# Fitting an antibody Fv to a charged, strand-rich protein surface

How do you bind a surface that mixes positive charges, exposed aliphatic side chains and a loop rich in hydrogen-bonding groups? That is the problem posed by this site on UPF0235 protein A3I24_02115, from the bacterial candidate phyla. Covering hydrophobic groups is generally favorable, but any polar group stripped of water along the way needs a new partner.

Target sequence: MIIQVKAKPASKEEKIIKISEKEFEVWVKESPIQGRANMAIIKALADYFKVPSSAVRIISGYTSRLKVLSIEGK

Starting Fv: VH: QVQLVQSGAEVKKPGASVKVSCKASGYNVNDLNIHWVRQAPGQGLEWMGYIYVFVGYYKYNEKFKGKATMTSDTSASTAYMELSSLRSDDTAVYYCARTGDYSGALAYWGQGTTVTVSS VL: DIVMTQSPSTLSASVGDRVTITCKASQSIDDELAWYQQKPGKAPKLLISDASNLASGVPSRFSGSGSGTEFTLTISSLQPDDFATYFCQQDNSFPSTFGQGTKLEIK

Here is the predicted structure of the unmutated complex.
Amino acid sequence: MIIQVKAKPASKEEKIIKISEKEFEVWVKESPIQGRANMAIIKALADYFKVPSSAVRIISGYTSRLKVLSIEGK
Amino acid sequence: QVQLVQSGAEVKKPGASVKVSCKASGYNVNDLNIHWVRQAPGQGLEWMGYIYVFVGYYKYNEKFKGKATMTSDTSASTAYMELSSLRSDDTAVYYCARTGDYSGALAYWGQGTTVTVSS
Amino acid sequence: DIVMTQSPSTLSASVGDRVTITCKASQSIDDELAWYQQKPGKAPKLLISDASNLASGVPSRFSGSGSGTEFTLTISSLQPDDFATYFCQQDNSFPSTFGQGTKLEIK
């Protein structure tokens, strides 16, 4: 499954907002520096979709606010 | 640094179609997002949608679904926007643009492609 | 869709003046607002991202402020090169939307 994620790094709270079936907003406390936010986003989505973290991959937008991810097993 | 070069001006008759190209260079290979923005003569800016060139993920502004079709050619690092069933009110300058790093703002812009639709 | 309303629509000012342009969002967009400058026949140029972050190469006389629904672009000492039209844009929610523009006329 391919989804779009709008990243909200360095947030005061952690949450996932479902915008549509394939569009999400993900808030993480980690900063975007050195991929910390990206790792937190992967973990949050893995928990949300009930899959291993290895099943969640950023396939485009690694340094962008808008990211494209793949979720294996969905 | 990112550079975006668009195809040249087009003059079309109502009912025709046009395909505008946007060739990118200097981008990060993991993130070539191309947004399309139009500006009718003497008017403001309208966001039309975006495409991620290398993965083919796209999103349209609903206003332009059915009018605009965004595609890409990964081997050429090029995004395309085709406008179908042209009308005189499709006359505008069409820009491609890319976001800056860690930002939703459009930091890099093509020079614009003027599409004129006249009978 | 989030409506972005700029004021004034047209502004006349003299070189050296401090000018302020306002952008109001129809709902909260946090700080996800950009300001652009556009000169006739040219593509827009990014001035400010995320309400207050000055873009690379933009003169320090430009500044932005605001959050939520009200935002301002300020030019602290107007220069002749600042004649242009200015647009705000929100990227908080799809579809992204622009303000209608403010034409700054140098007198």

Every structure and effect here is predicted, and nothing comes from a binding measurement. Binder residues are marked HC (heavy chain) or LC (light chain), and unmarked residues belong to the target. Numbering is sequential along each chain. Each mutant is made from, and compared with, the best design so far, called the template.

## Mutant 1: HC V55→L

In this model, HC V55→L appears to leave the Fv worse at binding the target. The CDR-H2 valine rests against I59 and S60, and leucine keeps both while also reaching V68. Hydrogen bonds even appear elsewhere, from HC D31 to the G61 backbone and from LC N92 to K8, so the contacts don't explain the setback. Valine stays.

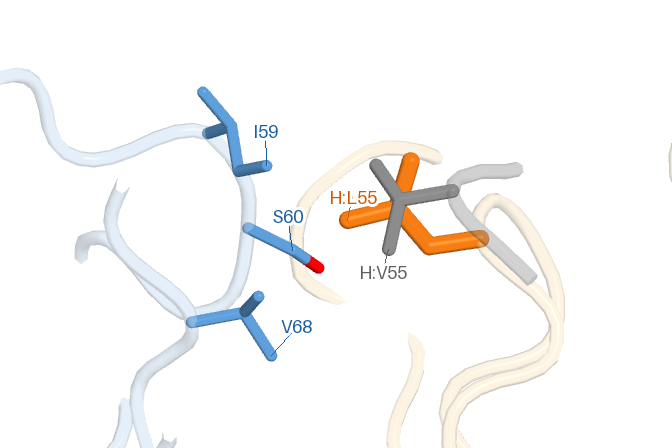
HC V55→L beside I59, S60 and V68, with the old side chain gray, the new one orange and target residues blue. Each close-up shows one of several predicted models, with close polar atoms joined by dashes; the text goes by what most predictions agree on, which may be fewer bonds.

## Mutant 2: HC K59→L and LC N92→I

Relative to the template, HC K59→L with LC N92→I is predicted to disfavor complex formation. In the template, HC K59 in CDR-H2 forms a salt bridge with E23, and LC N92 in CDR-L3 hydrogen-bonds to K6 through its own backbone. The mutant cannot be placed reliably on the target. Losing the salt bridge is a plausible cause, but neither mutation is tested alone. Both are dropped.

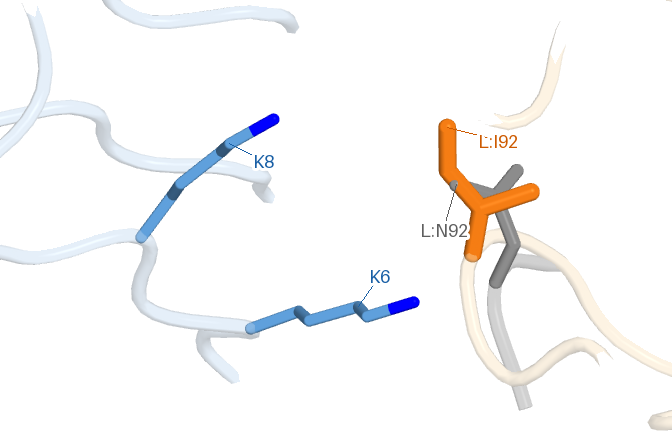
LC N92→I with target residues K6 and K8.

## Mutant 3: HC G104→Q

If HC G104→Q were made, binding would be expected to stay about the same. Glycine at this CDR-H3 position only grazes R65, whereas glutamine lies against R65 and L66. Some packing is added elsewhere, but the HC N30 backbone loses its hydrogen bond to S60. The gains and losses may cancel, and the template keeps glycine.

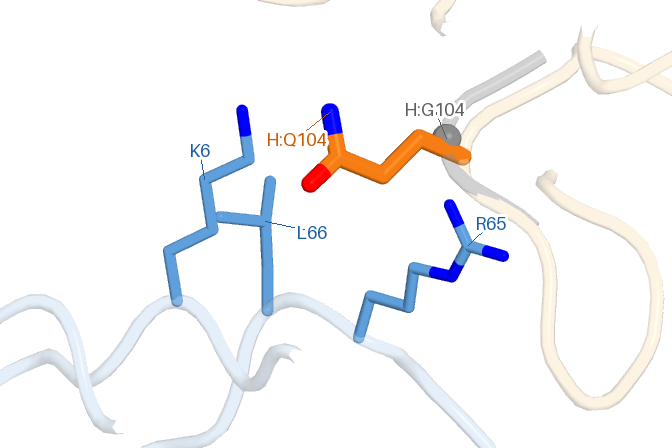
HC G104→Q with target residues K6, R65 and L66.

## Mutant 4: HC Y52→T

Put simply, HC Y52→T is predicted to make the Fv stick more tightly. That is surprising locally: the CDR-H2 tyrosine covers S60 and V68 and hydrogen-bonds to the L66 backbone, while threonine hardly reaches S60 or V68.

The neighbors offer a possible explanation. HC N33 takes over bonding to the L66 backbone, HC D101 settles against T63, and LC N92 bonds to K8. This rearrangement may outweigh the losses, which include the HC Y50 bond to Q4 and the LC D30 salt bridge with K8. The mutant becomes the template.

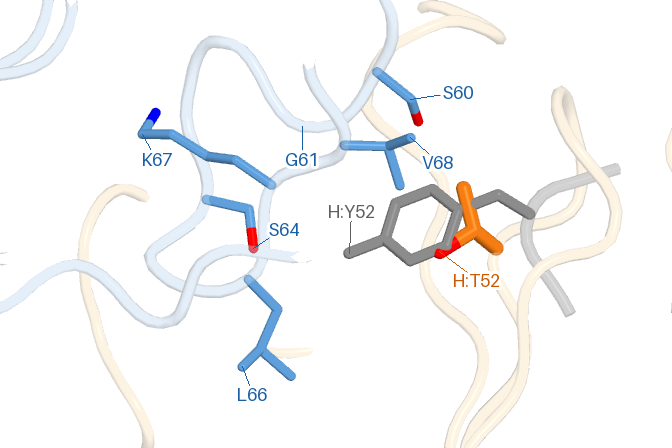
HC Y52→T with nearby target residues, including S60, L66 and V68.

## Mutant 5: HC N33→F and LC D50→Y

As modelled, HC N33→F with LC D50→Y leaves the Fv a poorer binder. In CDR-H1, phenylalanine contacts S60, G61, L66 and K67 but cannot supply asparagine's hydrogen bonds to S64 and the L66 backbone. In CDR-L2, tyrosine reduces a salt bridge with R65 to a hydrogen bond. Both mutations trade a matched polar interaction for bulk, so either could be responsible. Neither is kept.

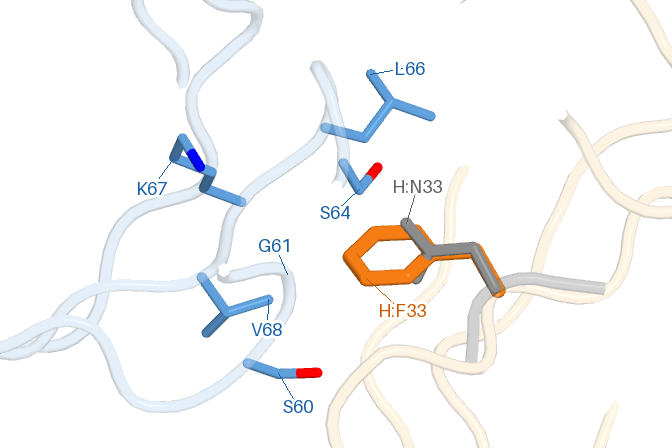
HC N33→F among target residues including S60, G61, S64, L66 and K67.

## Mutant 6: HC Y50→K

Compared with the template, HC Y50→K is computed to disfavor complex formation strongly. The CDR-H2 tyrosine sits against L66, and the lysine mutant yields no trustworthy binding geometry. A likely reading is that a flexible, charged chain is a poor substitute for a ring covering a leucine. Tyrosine stays.

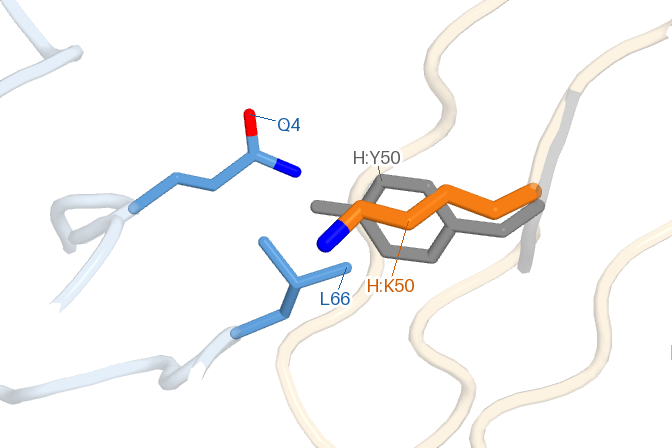
HC Y50→K laid onto the template's pose, with target residues Q4 and L66.

## Mutant 7: HC D31→N

Making HC D31→N would probably leave predicted binding untouched. This CDR-H1 aspartate hydrogen-bonds to the backbone of Y62 and T63 and to the T63 side chain. Asparagine keeps the Y62 bond and leans on G61, while HC V55 picks up V68. The negative charge therefore seems dispensable here, but with no gain the template retains aspartate.

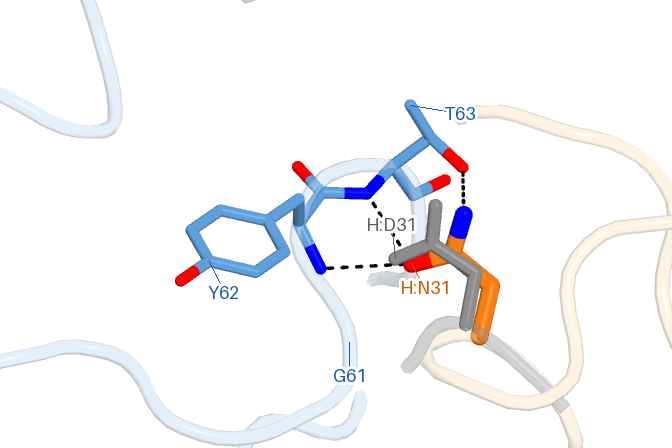
HC D31→N beside target residues G61, Y62 and T63.

## Mutant 8: HC Y102→H and HC S103→W

In plain terms, HC Y102→H with HC S103→W makes the modelled Fv stick far less tightly. In the template's CDR-H3, HC Y102 lies against P32 and T63 and uses its backbone to bond to T63 and R65, while HC S103 just brushes R65. The mutant has no dependable pose to inspect. Tryptophan may crowd the loop out of position, though histidine cannot be cleared of blame. Both are discarded.

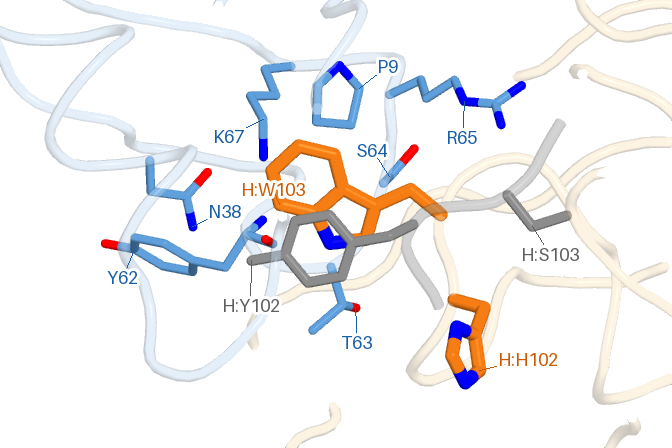
HC Y102→H and HC S103→W with target residues including Y62, T63, S64 and R65.

## Mutant 9: HC F54→N

In this model, HC F54→N appears to make the Fv better at binding. The CDR-H2 phenylalanine only skims I59 and S60, whereas asparagine hydrogen-bonds to the I59 backbone and to S60. HC Y50 also regains Q4, and HC V55 reaches V68. An amide presumably suits this strand's available polar groups better than an underused ring does. HC N54 joins the template.

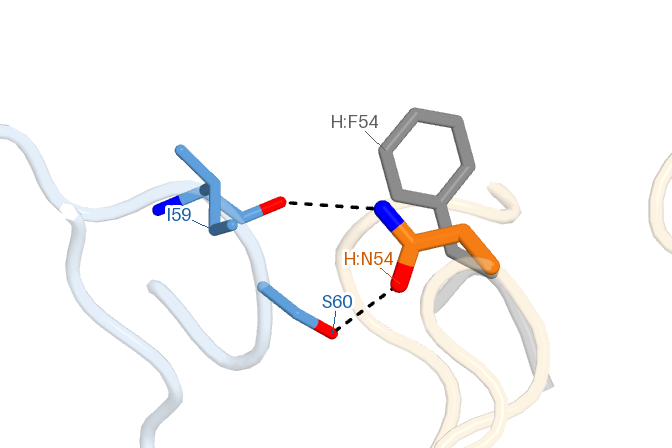
HC F54→N beside target residues I59 and S60.

## Mutant 10: LC E32→R and LC N92→R

Relative to the template, LC E32→R with LC N92→R seems to disfavor the predicted complex. LC E32 in CDR-L1 forms a salt bridge with K8, and arginine instead puts positive charge near K8 and R65. LC R92 keeps the backbone bond to K6 and finds a salt bridge with E25, but its charge also sits close to K6. Repulsion from this basic patch probably outweighs the new pairing, and the template is unchanged.

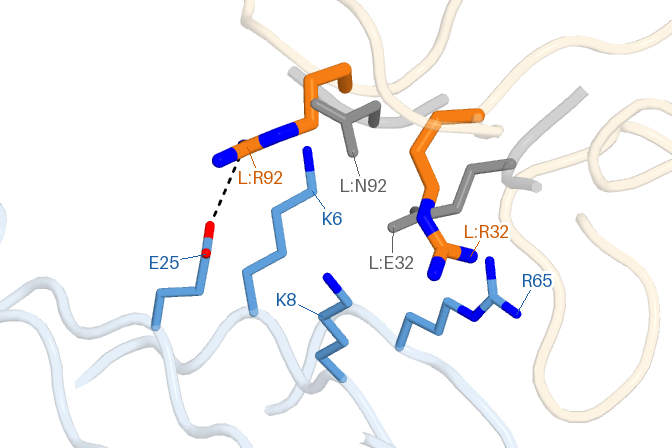
LC E32→R and LC N92→R with target residues K6, K8, E25 and R65.

## Mutant 11: HC Y57→H and HC G100→N

If HC Y57→H and HC G100→N were made, the prediction is that binding would be compromised. Histidine in CDR-H2 preserves tyrosine's packing against Q4 and V68 and adds I2, but loses the hydrogen bond to E23. In CDR-H3, glycine is marginally in touch with T63, and asparagine finds no lasting partner. HC Y102 gains contacts, while HC Y50 and HC D101 lose their bonds to Q4 and T63 respectively. The lost hydrogen bonds may be the cost, whichever mutation causes it. Neither goes forward.

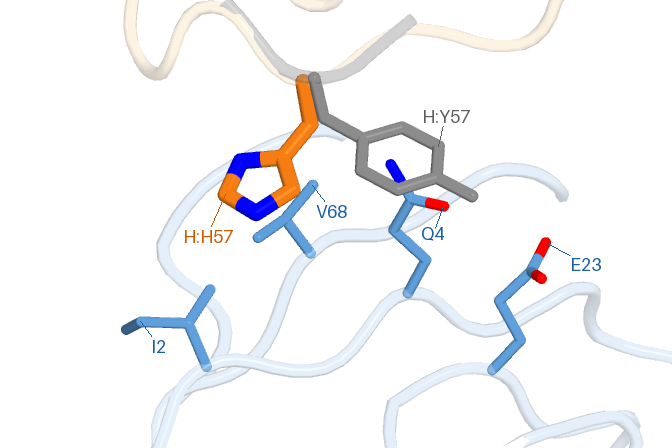
HC Y57→H with target residues I2, Q4, E23 and V68.

## Mutant 12: HC Y57→V and LC N92→F

Simply put, HC Y57→V with LC N92→F is expected to make the Fv hold on more tightly. Valine gives up the E23 bond but still covers Q4 and V68, and the neighboring HC Y58 backbone now bonds to Q4. LC F92 lays its ring against K8 and W27, and its backbone bond shifts from K6 to K8.

Lysine has a long hydrocarbon stem, which may be why an aromatic ring fits beside this charged patch. The credit cannot be divided between the mutations, and both enter the template.

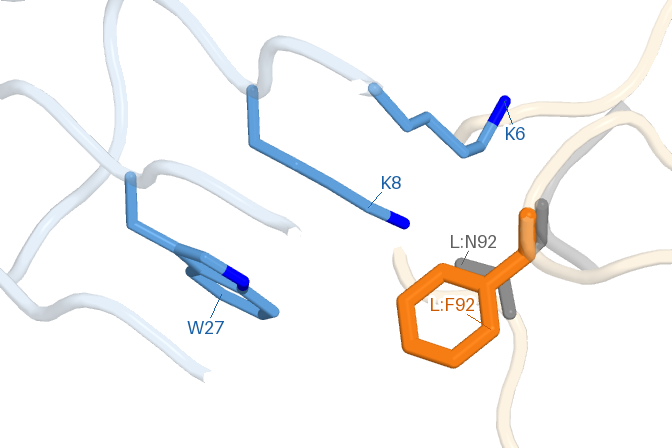
LC N92→F with target residues K6, K8 and W27.

## Mutant 13: HC T52→F and HC V57→T

As modelled, HC T52→F with HC V57→T leaves the Fv no better or worse at binding. HC T52 now rests on V68, and phenylalanine extends that contact to S60, L66 and K67. HC T57 keeps valine's partners, Q4 and V68. Meanwhile LC E32 gains a salt bridge with K6, HC N33 loses its bond to the L66 backbone, and LC F92 leaves W27. It looks like an even trade, so the template stands.

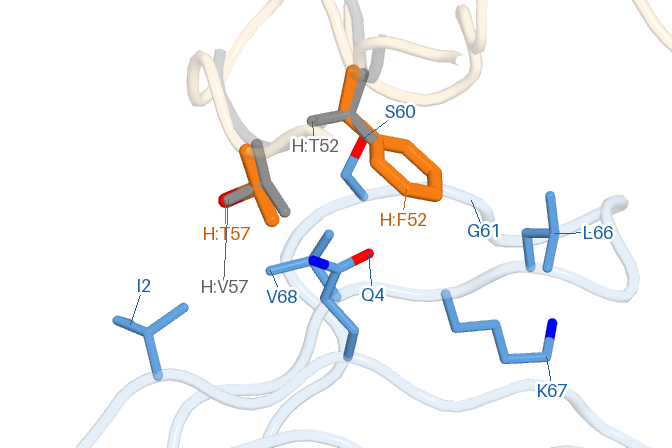
HC T52→F and HC V57→T with target residues including Q4, S60, L66, K67 and V68.

## Mutant 14: HC D31→L

Against the template, HC D31→L is predicted to disfavor complex formation. Aspartate nestles against the loop from G61 to T63, hydrogen-bonding to Y62 and T63. Leucine makes only glancing contact with I59, S60 and G61, and the backbone bond between HC N30 and G61 goes too. Since asparagine is tolerated in mutant 7, this position seems to need hydrogen-bonding ability more than charge. Aspartate stays.

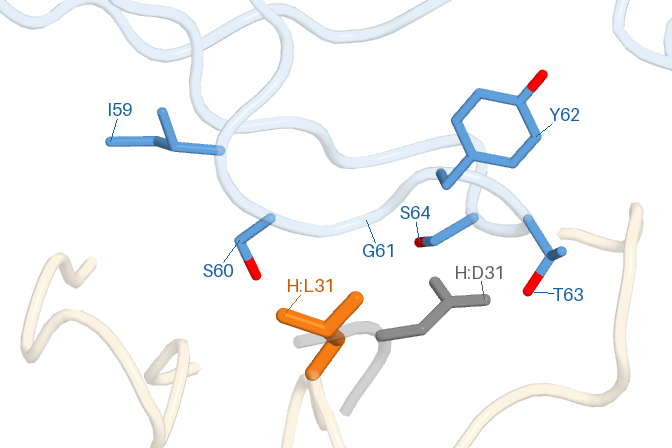
HC D31→L beside the target segment from I59 to S64.

## Mutant 15: HC T52→F and LC D91→N

With HC T52→F and LC D91→N, computed binding would probably be much as before. Phenylalanine again spreads from V68 onto S60, L66 and K67, and HC N33 again loses its L66 bond. In CDR-L3, asparagine keeps the backbone bond to K6 but forfeits aspartate's salt bridge. New salt bridges from LC E32 to K6 and from LC D30 to K8 may compensate. Neither mutation is adopted.

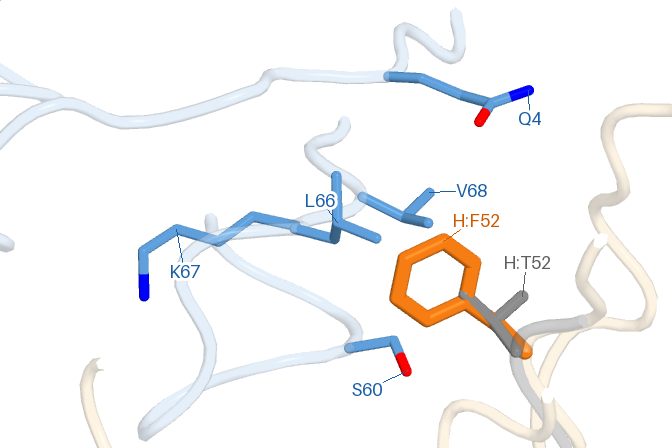
HC T52→F with target residues Q4, S60, L66, K67 and V68.

## Mutant 16: HC T99→E

In short, HC T99→E is predicted to make the Fv stick more tightly. Threonine at this CDR-H3 position scarcely reaches S64, whereas glutamate hydrogen-bonds to it, with no other contacts changing. The longer side chain probably brings an acceptor within range of the serine hydroxyl. HC E99 is carried forward.

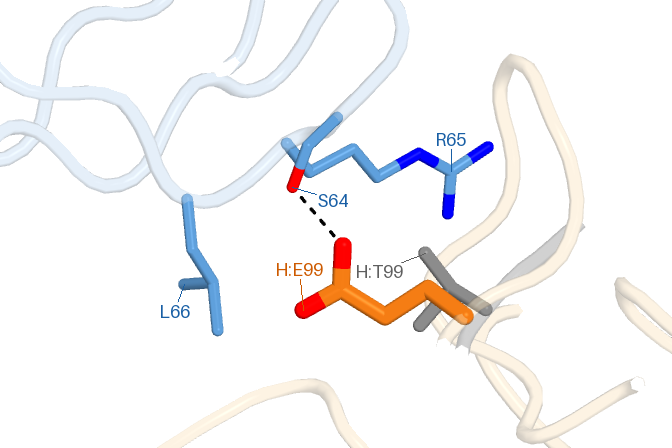
HC T99→E with target residues S64, R65 and L66.

## Mutant 17: HC Y102→Q

In this model, HC Y102→Q appears to leave binding about where it is. Glutamine preserves the packing against P32 and T63 and the backbone-to-backbone bond with T63, and its backbone also bonds to R65. The ring thus seems unnecessary, which casts suspicion on the tryptophan in mutant 8 without proving histidine harmless. The template keeps tyrosine.

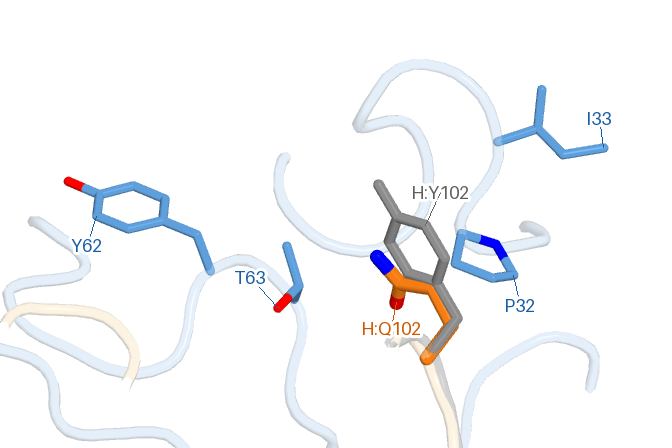
HC Y102→Q with target residues P32, I33, Y62 and T63.

## Mutant 18: LC D30→M and LC D50→W

Relative to the template, LC D30→M with LC D50→W is expected to disfavor complex formation. Methionine in CDR-L1 turns a faint contact with W27 into proper packing. Tryptophan lies against P9 and R65 but removes aspartate's salt bridge with R65, and LC E32 pairs with that arginine instead. As in mutant 5, losing LC D50 may be the problem, although it is never mutated alone. Both are dropped.

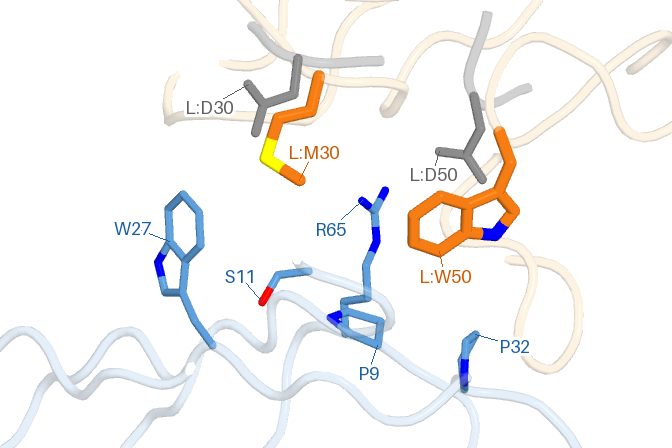
LC D30→M and LC D50→W with target residues including P9, W27 and R65.

## What this target wants from a binder

The best design overall is mutant 16, which carries HC Y52→T, HC F54→N, HC Y57→V, HC T99→E and LC N92→F. It is predicted to bind far better than the starting Fv, and its interface is modelled with confidence.

Final Fv: VH: QVQLVQSGAEVKKPGASVKVSCKASGYNVNDLNIHWVRQAPGQGLEWMGYITVNVGVYKYNEKFKGKATMTSDTSASTAYMELSSLRSDDTAVYYCAREGDYSGALAYWGQGTTVTVSS VL: DIVMTQSPSTLSASVGDRVTITCKASQSIDDELAWYQQKPGKAPKLLISDASNLASGVPSRFSGSGSGTEFTLTISSLQPDDFATYFCQQDFSFPSTFGQGTKLEIK

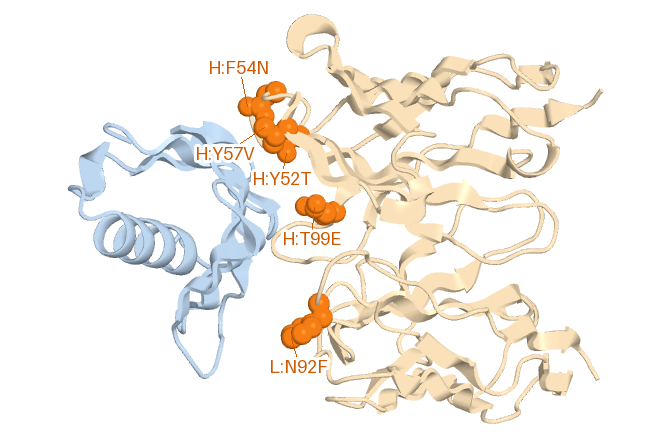
The final complex, with the target pale blue, the binder pale orange and side chains that differ from the start as orange spheres.

Along the stretch from I59 to L66, the predictions favor hydrogen-bonding side chains: aspartate or asparagine at HC 31, asparagine at HC 54, glutamate at HC 99 and probably asparagine at HC 33. HC 102 pairs its backbone with T63 and accepts tyrosine or glutamine.

Over I59, L66 and V68, they favor tyrosine at HC 50 and valine rather than leucine at HC 55. Threonine beats tyrosine at HC 52, but size alone is an unlikely explanation, since paired mutants with phenylalanine there break even. Valine at HC 57 is favored jointly with phenylalanine at LC 92, which covers K8 and W27.

For the target's charges, the favored design sets LC D91, LC E32 and LC D50 against K6, K8 and R65 respectively, and HC K59 against E23, though the charge on LC D91 looks replaceable.

The predictions argue against positive charge near the basic patch or at HC 50, against leucine at HC 31 and, less certainly, against large rings at LC 50 or HC 103. On this surface, they give little reason to surrender a well-matched polar partner merely for more packing.